Redesigning a minibinder for a Methylobacter Mor family protein

The target is a Mor transcription activator family protein from Methylobacter: MTTHLFELPSALIPDRLQQISSYCGQQTALVLLLNFPGVHVRIPKQPNPAHKLAELLGMLAFSKLCASYGDEIITIPRAAKAIRALRNQQILAGFATGKTQAALAMEYSLTQRQVNKICNNVAIDRQLDLFSS

The starting minibinder is: SMDDEIRSALRIIRRAIANTKKGDDERFQLIFVILQMLRSAARSDEIRREVREVERLAEEKKRELSQ

Predicted starting complex, target first:
């Protein structure tokens, strides 16, 4: 089952947030991004109901996070970096639906060179996905 | 469904809006970018309206914190 457009966290920057989206769910990654941008978040070994993450995620999602990343520190991307990555994803989606790079440059207030760079990096990312399989 | 996933994300975003503190302009910018993406992904006018309502809540909270 494909979740095309709601894979926002998995398209974002650090491999750790993409891993969290895959192992623990996209909602968990979104909660971390929205609540702790730029923060080093310690994940406890054991889920406990008094923890702030239990309040934000619910105990089911928090338990999954603890099972996968207990005793680890997760670094959440800073807001500026996440904003750029999400904008770039929107540009890639628009290009895939047939918008020109010139139109995308105007829409997002970028140069055509910047948009071209963003669109070319998609090919590099897809090549890495093939190696990861 | 896609619309169900958008509703789940909107609940998370409403919570993030409520928890945003004075001076955290970058968090609001992130929230608005994510809401724009969700509005673009919405498959029904009903869900697009729900996304717009959360955008209005974010704008109102941001204005409250600026005073």
């Amino acid at each position: 089952m494909t979740t095309h457009l709601f894979e926002l966290p998995s398209a974002l920057i650090p491999d750790r947030l993409q891993q969290i989206s895959s192992y623990c769910g996209q909602q968990t990654a979104l909660v971390l991004l929205l609540n702790f941008p730029g923060v080093h978040v310690r994940i406890p070994k054991q889920p406990n109901p008094a923890h702030k993450l239990a309040e934000l995620l619910g105990m089911l999602a928090f338990s999954k996070l603890c099972a996968s990343y207990g005793d680890e520190i997760i670094t959440i991307p800073r807001a500026a970096k996440a904003i750029r990555a999400l904008r770039n994803q929107q540009i890639l989606a628009g290009f895939a639906t047939g918008k020109t790079q010139a139109a995308l440059a105007m829409e997002y207030s970028l140069t055509q060179r910047q948009v071209n760079k963003i669109c070319n990096n998609v090919a590099i990312d897809r090549q890495l996905d093939l190696f990861s399989s | 469904s896609m619309d169900d996933e958008i509703r789940s994300a909107l609940r998370i975003i409403r919570r993030a809006i409520a928890n945003t503190k004075k001076g955290d302009d970058e968090r609001f910018q992130l929230i608005f970018v994510i809401l724009q993406m969700l509005r673009s992904a919405a498959r029904s006018d009903e869900i697009r309206r729900e996304v717009r309502e959360v955008e209005r809540l974010a704008e109102e909270k941001k204005r409250e914190l600026s005073q």

Every structure and binding outcome here is computed, and none has been measured.

What does R15S/R27M/L30F/A41L do to the starting design? Binder R15 and R27 hydrogen-bond to the target backbone at E55 and L34, respectively. Binder L30 sits against target L33, L34 and I83, while A41 grazes target L5.

Prediction: The variant is a far poorer predicted binder, with no reliable placement on the target. Losing the arginine hydrogen bonds or crowding the leucine's site could be responsible, but the substitutions cannot be judged separately.

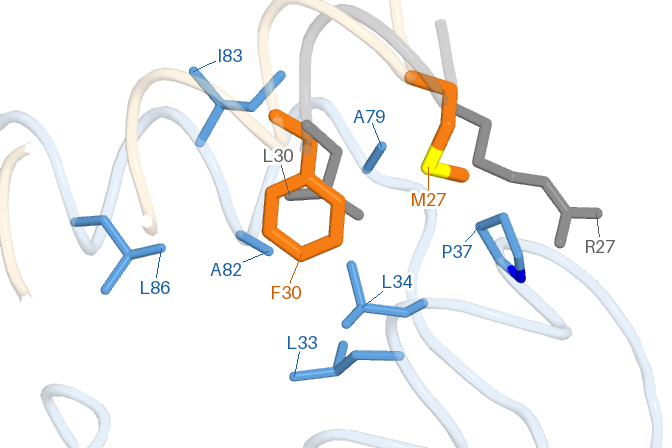
L30F and R27M near target L33, L34, P37 and I83, with old side chains gray, new ones orange and target residues blue. Each close-up shows one of several predicted models, with close polar atoms joined by dashes; the discussion ignores those that don't recur across predictions.

How does I13A fare? This isoleucine, in the binder's first helix, only brushes target L34.

Prediction: It is computed to be unfavorable, and the binding position becomes uncertain. So light a contact hardly explains that, and the isoleucine may instead support the binder's own fold.

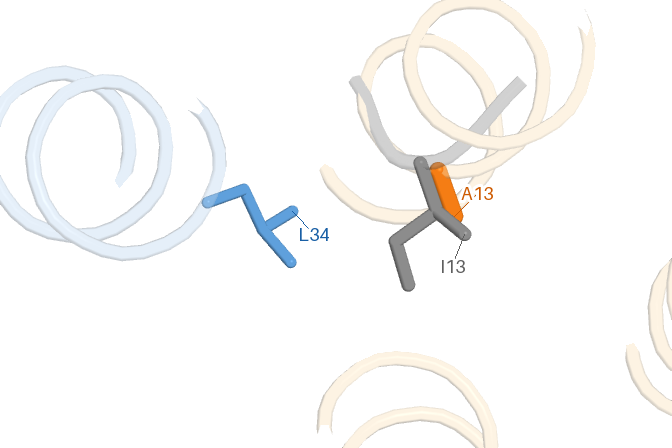
I13A beside target L34.

What about A16R/E26R/V33L/L38N? Binder A16 rests on target L34, V33 on target L86 and L38 on target F6. Binder E26 lies at the fringe of target A79, A80 and I83.

Prediction: This is a large predicted loss, without a trustworthy model of the complex. Putting charged or polar groups against hydrophobic L34 and F6 is one plausible cause among several.

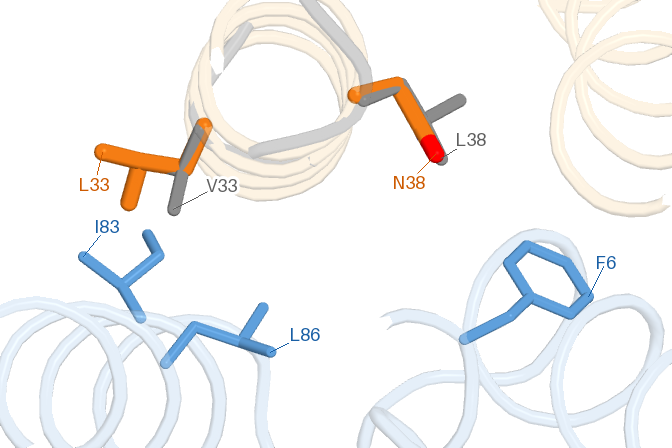
V33L and L38N near target F6, I83 and L86, with the variant laid onto the earlier design's pose.

What happens with Q36R? The glutamine, in the binder's second helix, makes only glancing contact with target Q90.

Prediction: The variant is a better predicted binder and becomes the current lead. R36 lies along target Q90, E107 and Y108 and forms a salt bridge with E107, while the backbone of binder V33 gains a hydrogen bond to Q90. Arginine's reach and positive charge probably suit this polar patch, even though binder M2 and L38 lose contact with target L5 and F6.

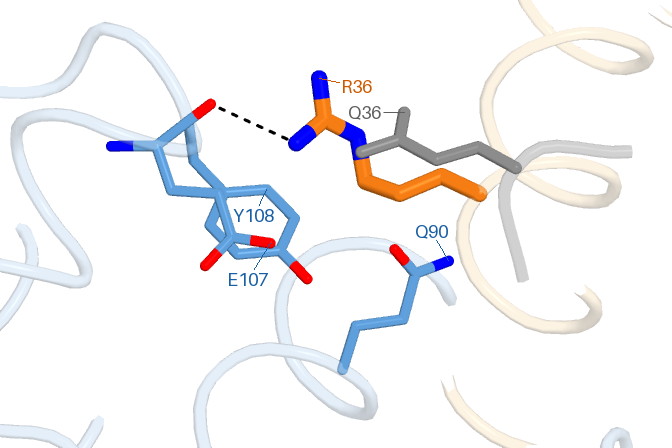
Q36R with target Q90, E107 and Y108.

How does S8E/I34F/M37L/R43V compare with the current lead? Binder S8 meets target Q27, and I34 nestles among target L30, L34 and L86. Binder M37 touches target L5, and loop residue R43 skims target T2.

Prediction: The combination is computed to be strongly unfavorable. E8 and F34 keep the same partners, L37 shifts to target L86 and Q90, and V43 has no lasting contact. Binder V33 gains target I83 but loses its hydrogen bond to Q90. The phenylalanine may wedge the surfaces apart, though it is not tested alone.

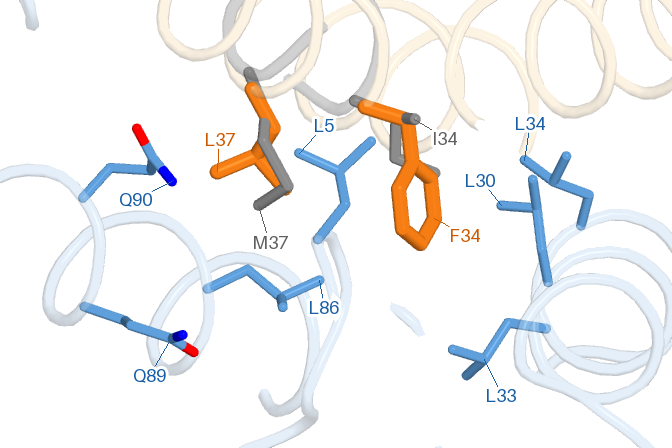
I34F and M37L among target L5, L30, L34, L86 and Q90.

Where does S8A/A9P/R15Q/M37W lead? Binder S8 and M37 contact target Q27 and L5. Binder A9 is now only marginally in touch with target L30, as is R15 with target E55 and L56.

Prediction: The result is a much poorer predicted binder. Yet W37 spreads over target F6, P9, L86 and Q90, and the new proline meets target F6 and L30. Added contact need not mean a better fit: proline may disrupt the first helix, or tryptophan may be too bulky.

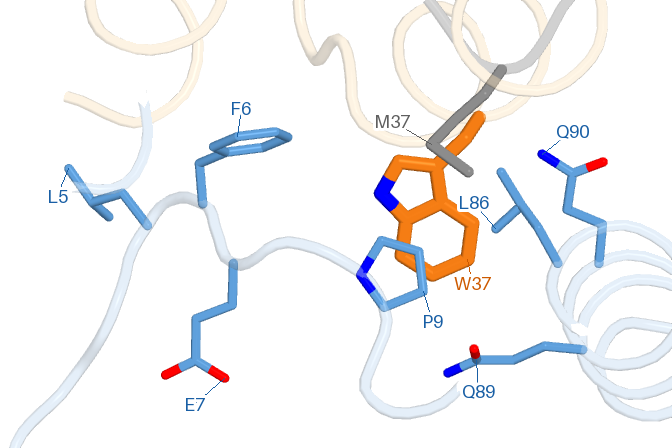
M37W near target L5, F6, P9, L86 and Q90.

What is the effect of D25P? This aspartate, near the start of the binder's second helix, has no consistent partner on the target.

Prediction: It brings a large predicted loss. The proline has no partner either, so contacts offer no explanation. Aspartate often stabilizes the beginning of a helix, and proline may remove that support or alter the local backbone.

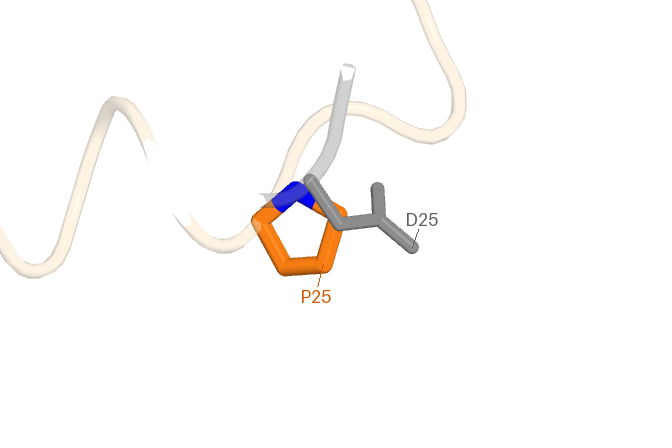
D25P, with no target residue close enough to draw.

What does E26W change? The binder's glutamate just reaches target A79, A80 and I83.

Prediction: Tryptophan is computed to be highly unfavorable. It settles against target P37 and A79, while binder R36 loses its salt bridge to target E107. The large ring may shift the helix, or the glutamate itself may be needed.

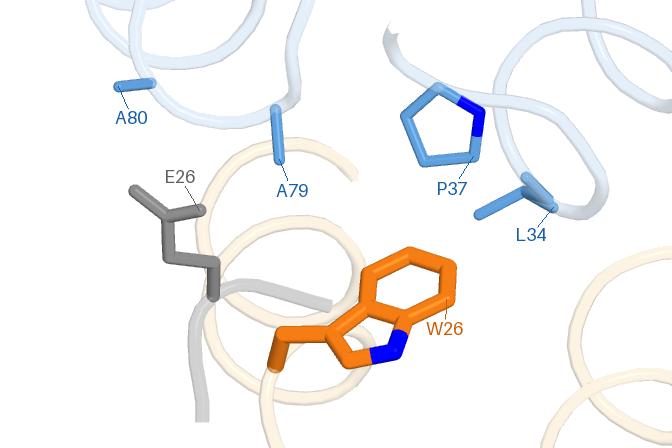
E26W near target L34, P37, A79 and A80.

How does E5D/I12Q/E26K/R36K turn out? Binder E5 grazes target Q26 and Q27, and E26 grazes the patch around target A79. Binder I12 fits against target Q27, L30 and V31, and R36 contacts target Q90, E107 and Y108.

Prediction: This is a far poorer predicted binder that finds no convincing pose. Polar glutamine seems ill suited to the hydrophobic site of I12, but the charge reversal at 26 or the other substitutions could also contribute.

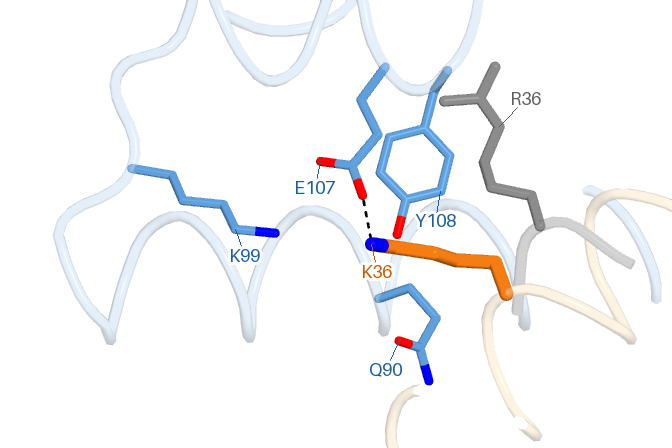
R36K with target Q90, K99, E107 and Y108.

And R15N/E26D/R36K/M37F? Binder R15 lightly touches target E55 and L56, and E26 is similarly loose near target A79. Binder R36 pairs with target E107, and M37 leans on target L5.

Prediction: The predicted loss is large, and the docking is unreliable. Lysine keeps the charge at 36 but lacks arginine's flat, hydrogen-bonding tip. Since both variants containing R36K also replace E26, the lysine cannot be singled out.

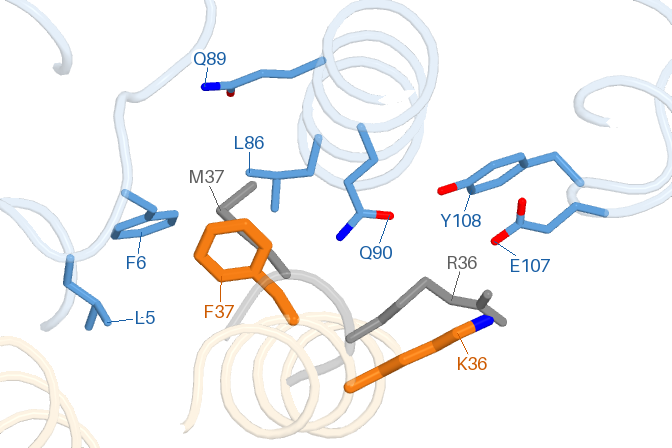
R36K and M37F near target L5, F6, L86, Q90, E107 and Y108.

What comes of R43Q? This binder loop residue has only a faint contact with target T2.

Prediction: Predicted binding is about the same, and the current lead stays. Q43 makes no persistent contact. The salt bridge from binder R36 to target E107 also disappears, suggesting that this pairing is not the whole reason R36 helps.

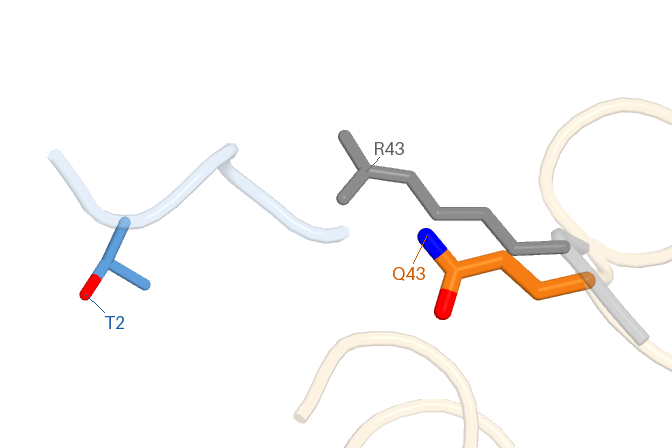
R43Q beside target T2.

How does I13F play out? The binder's isoleucine again starts at the very edge of target L34.

Prediction: It is computed to be strongly unfavorable. F13 makes fuller contact with L34, but binder A16 loses that same residue and binder I12 loses target L30. With alanine also a predicted loss, position 13 appears to need a side chain of about isoleucine's size to seat the first helix.

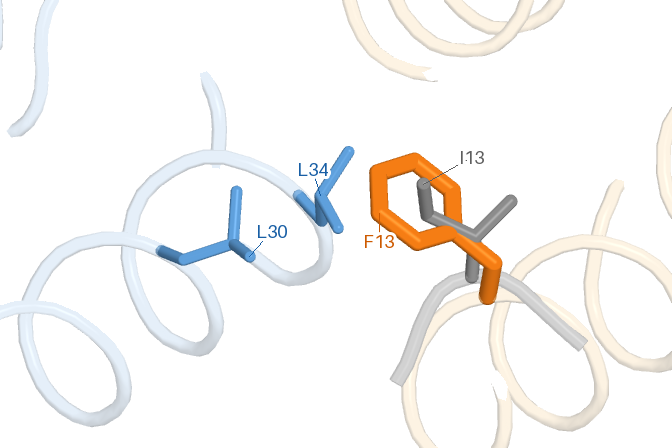
I13F near target L30 and L34.

What does A41K do? In the current lead this alanine, at the end of the binder's second helix, has no regular contact with the target.

Prediction: It is a predicted gain, and joins Q36R in the current lead. K41 reaches target L5, probably because lysine's long hydrocarbon stem can lie against the leucine while its charge stays exposed. Leucine at 41 appeared only alongside other substitutions, so its own effect is unknown.

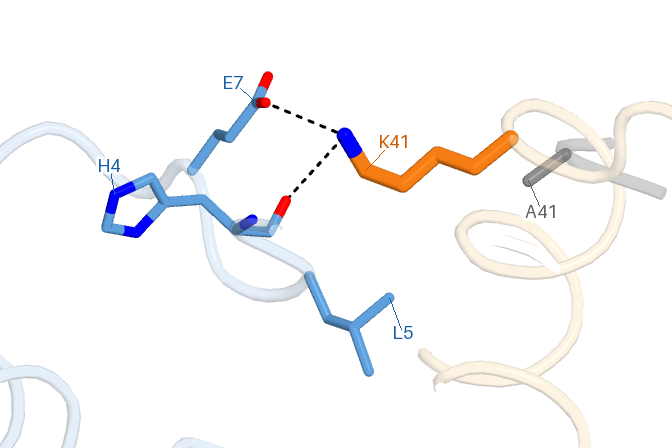
A41K near target H4, L5 and E7.

What about E26D alone? The binder's glutamate still only skirts target A79, A80 and I83.

Prediction: The variant is a much poorer predicted binder. D26 falls out of contact, and binder S8, Q29 and M37 lose target Q27, I83 and L5, although R36 gains a hydrogen bond to the target backbone at E107. Charge alone seems insufficient at 26. Taken with E26W, this suggests that glutamate's length and shape matter too.

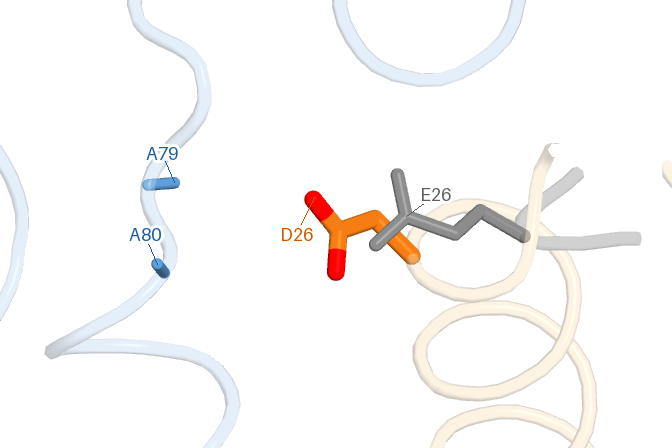
E26D beside target A79 and A80.

How does K21G compare? The lysine sits in the loop between the binder's first two helices, without a stable target contact.

Prediction: The substitution is computed to be roughly neutral and is not kept. Glycine also stays clear of the target, while binder M2 gains target L5 and R36 loses target Q90. This loop position apparently tolerates losing its side chain.

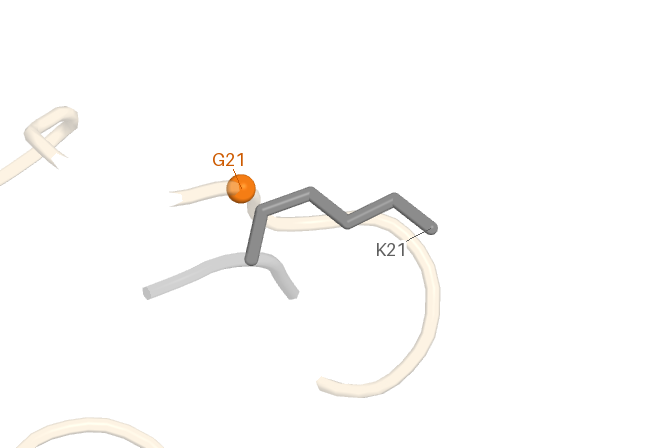
K21G, with no target residue close enough to draw.

What follows from Q29E? The glutamine, in the binder's second helix, lies against target I83.

Prediction: There is essentially no predicted change, so the current lead stands. E29 keeps the contact, which probably depends on the shape the two side chains share more than on charge.

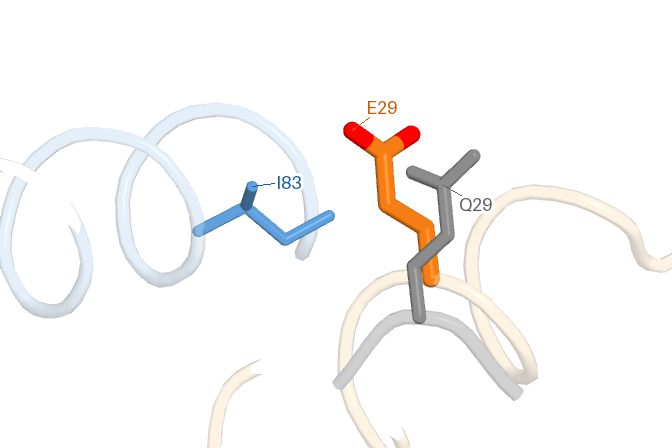
Q29E beside target I83.

What happens with Q29E/V33A/I34V/M37V? Binder Q29 touches target I83, while V33 touches target L86 and hydrogen-bonds through its backbone to target Q90. Binder I34 meets target L30, and M37 covers target L5 and F6.

Prediction: This is a better predicted binder, and all four substitutions enter the current lead. A33 contacts target I83 and L86, V34 contacts target F6 and L30, and V37 contacts target F6, L86 and Q90, while E29 eases away from I83. Binder R27 and L30 also gain target P37 and A79. Smaller side chains may let the helix sit closer. Q29E was neutral alone, which points to the other three without separating them.

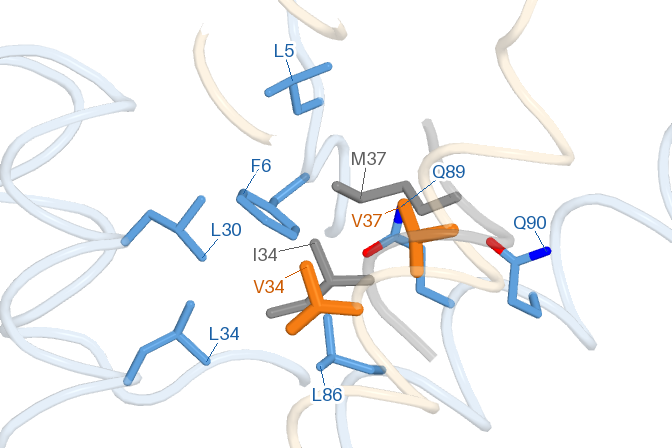
M37V and I34V among target F6, L30, L34, L86 and Q90.

How does L38W fare? The leucine, in the binder's second helix, rests against target L5.

Prediction: It is a large predicted loss. W38 contacts target L5 and L30 and hydrogen-bonds to the L5 backbone, and binder E26 and R39 form salt bridges with target R78 and E107. However, binder S8, R27 and L30 lose target Q27, P37 and A79. The ring probably levers the binder out of its close fit.

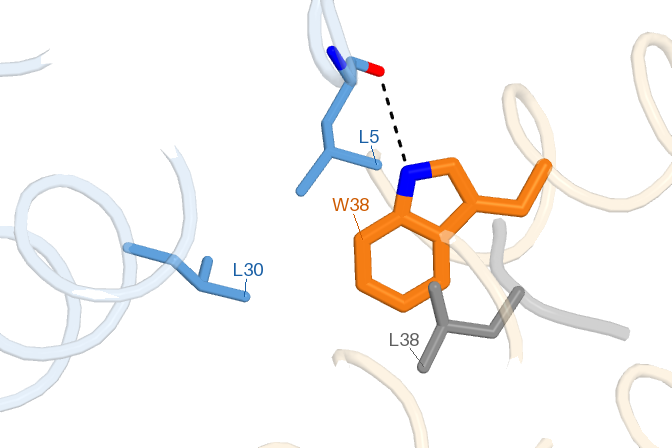
L38W near target L5 and L30.

The best design overall carries Q29E/V33A/I34V/Q36R/M37V/A41K and is a far better predicted binder than the start, with a confidently modelled interface. Its sequence is: SMDDEIRSALRIIRRAIANTKKGDDERFELIFAVLRVLRSKARSDEIRREVREVERLAEEKKRELSQ

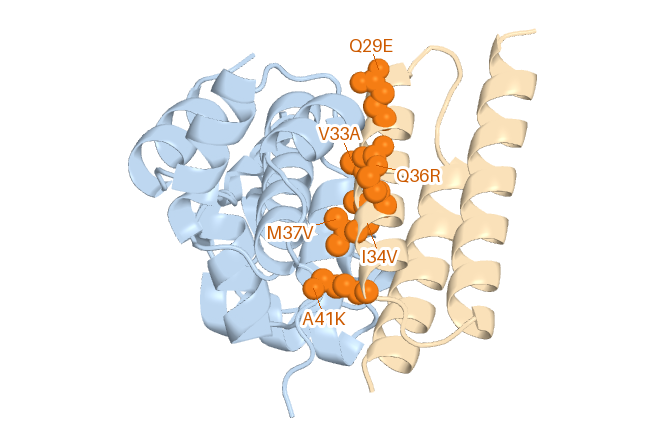
The final complex, with the target pale blue, the binder pale orange and side chains that differ from the start as orange spheres.

The predictions favor a compact hydrophobic face on the binder. In the first helix, I12 and A16 cover target L30, V31 and L34. In the second, L30 meets target L33, L34, A79 and I83, and the small A33, V34 and V37, favored as a group, fit the surface formed by target F6, L30, I83 and L86. Binder L38 continues that face to target L5.

Around it, the models favor long polar side chains. Arginine at 36 lies against target Y108, and lysine at 41 touches target L5 and hydrogen-bonds to the target backbone at H4. Binder R15 and R27 bond to the target backbone at E55 and L34, though neither was replaced alone. Binder I13, D25 and E26 look worth keeping despite sparse contact, while positions 21, 29 and 43 tolerate some change.

Above all, the predictions argue against added bulk. Aromatic rings at 13, 26 and 38 are each computed to be strongly unfavorable despite making new contacts, and those at 30, 34 and 37 occur only in much poorer predicted binders. Prolines in the helices and polar replacements on the hydrophobic face also look risky.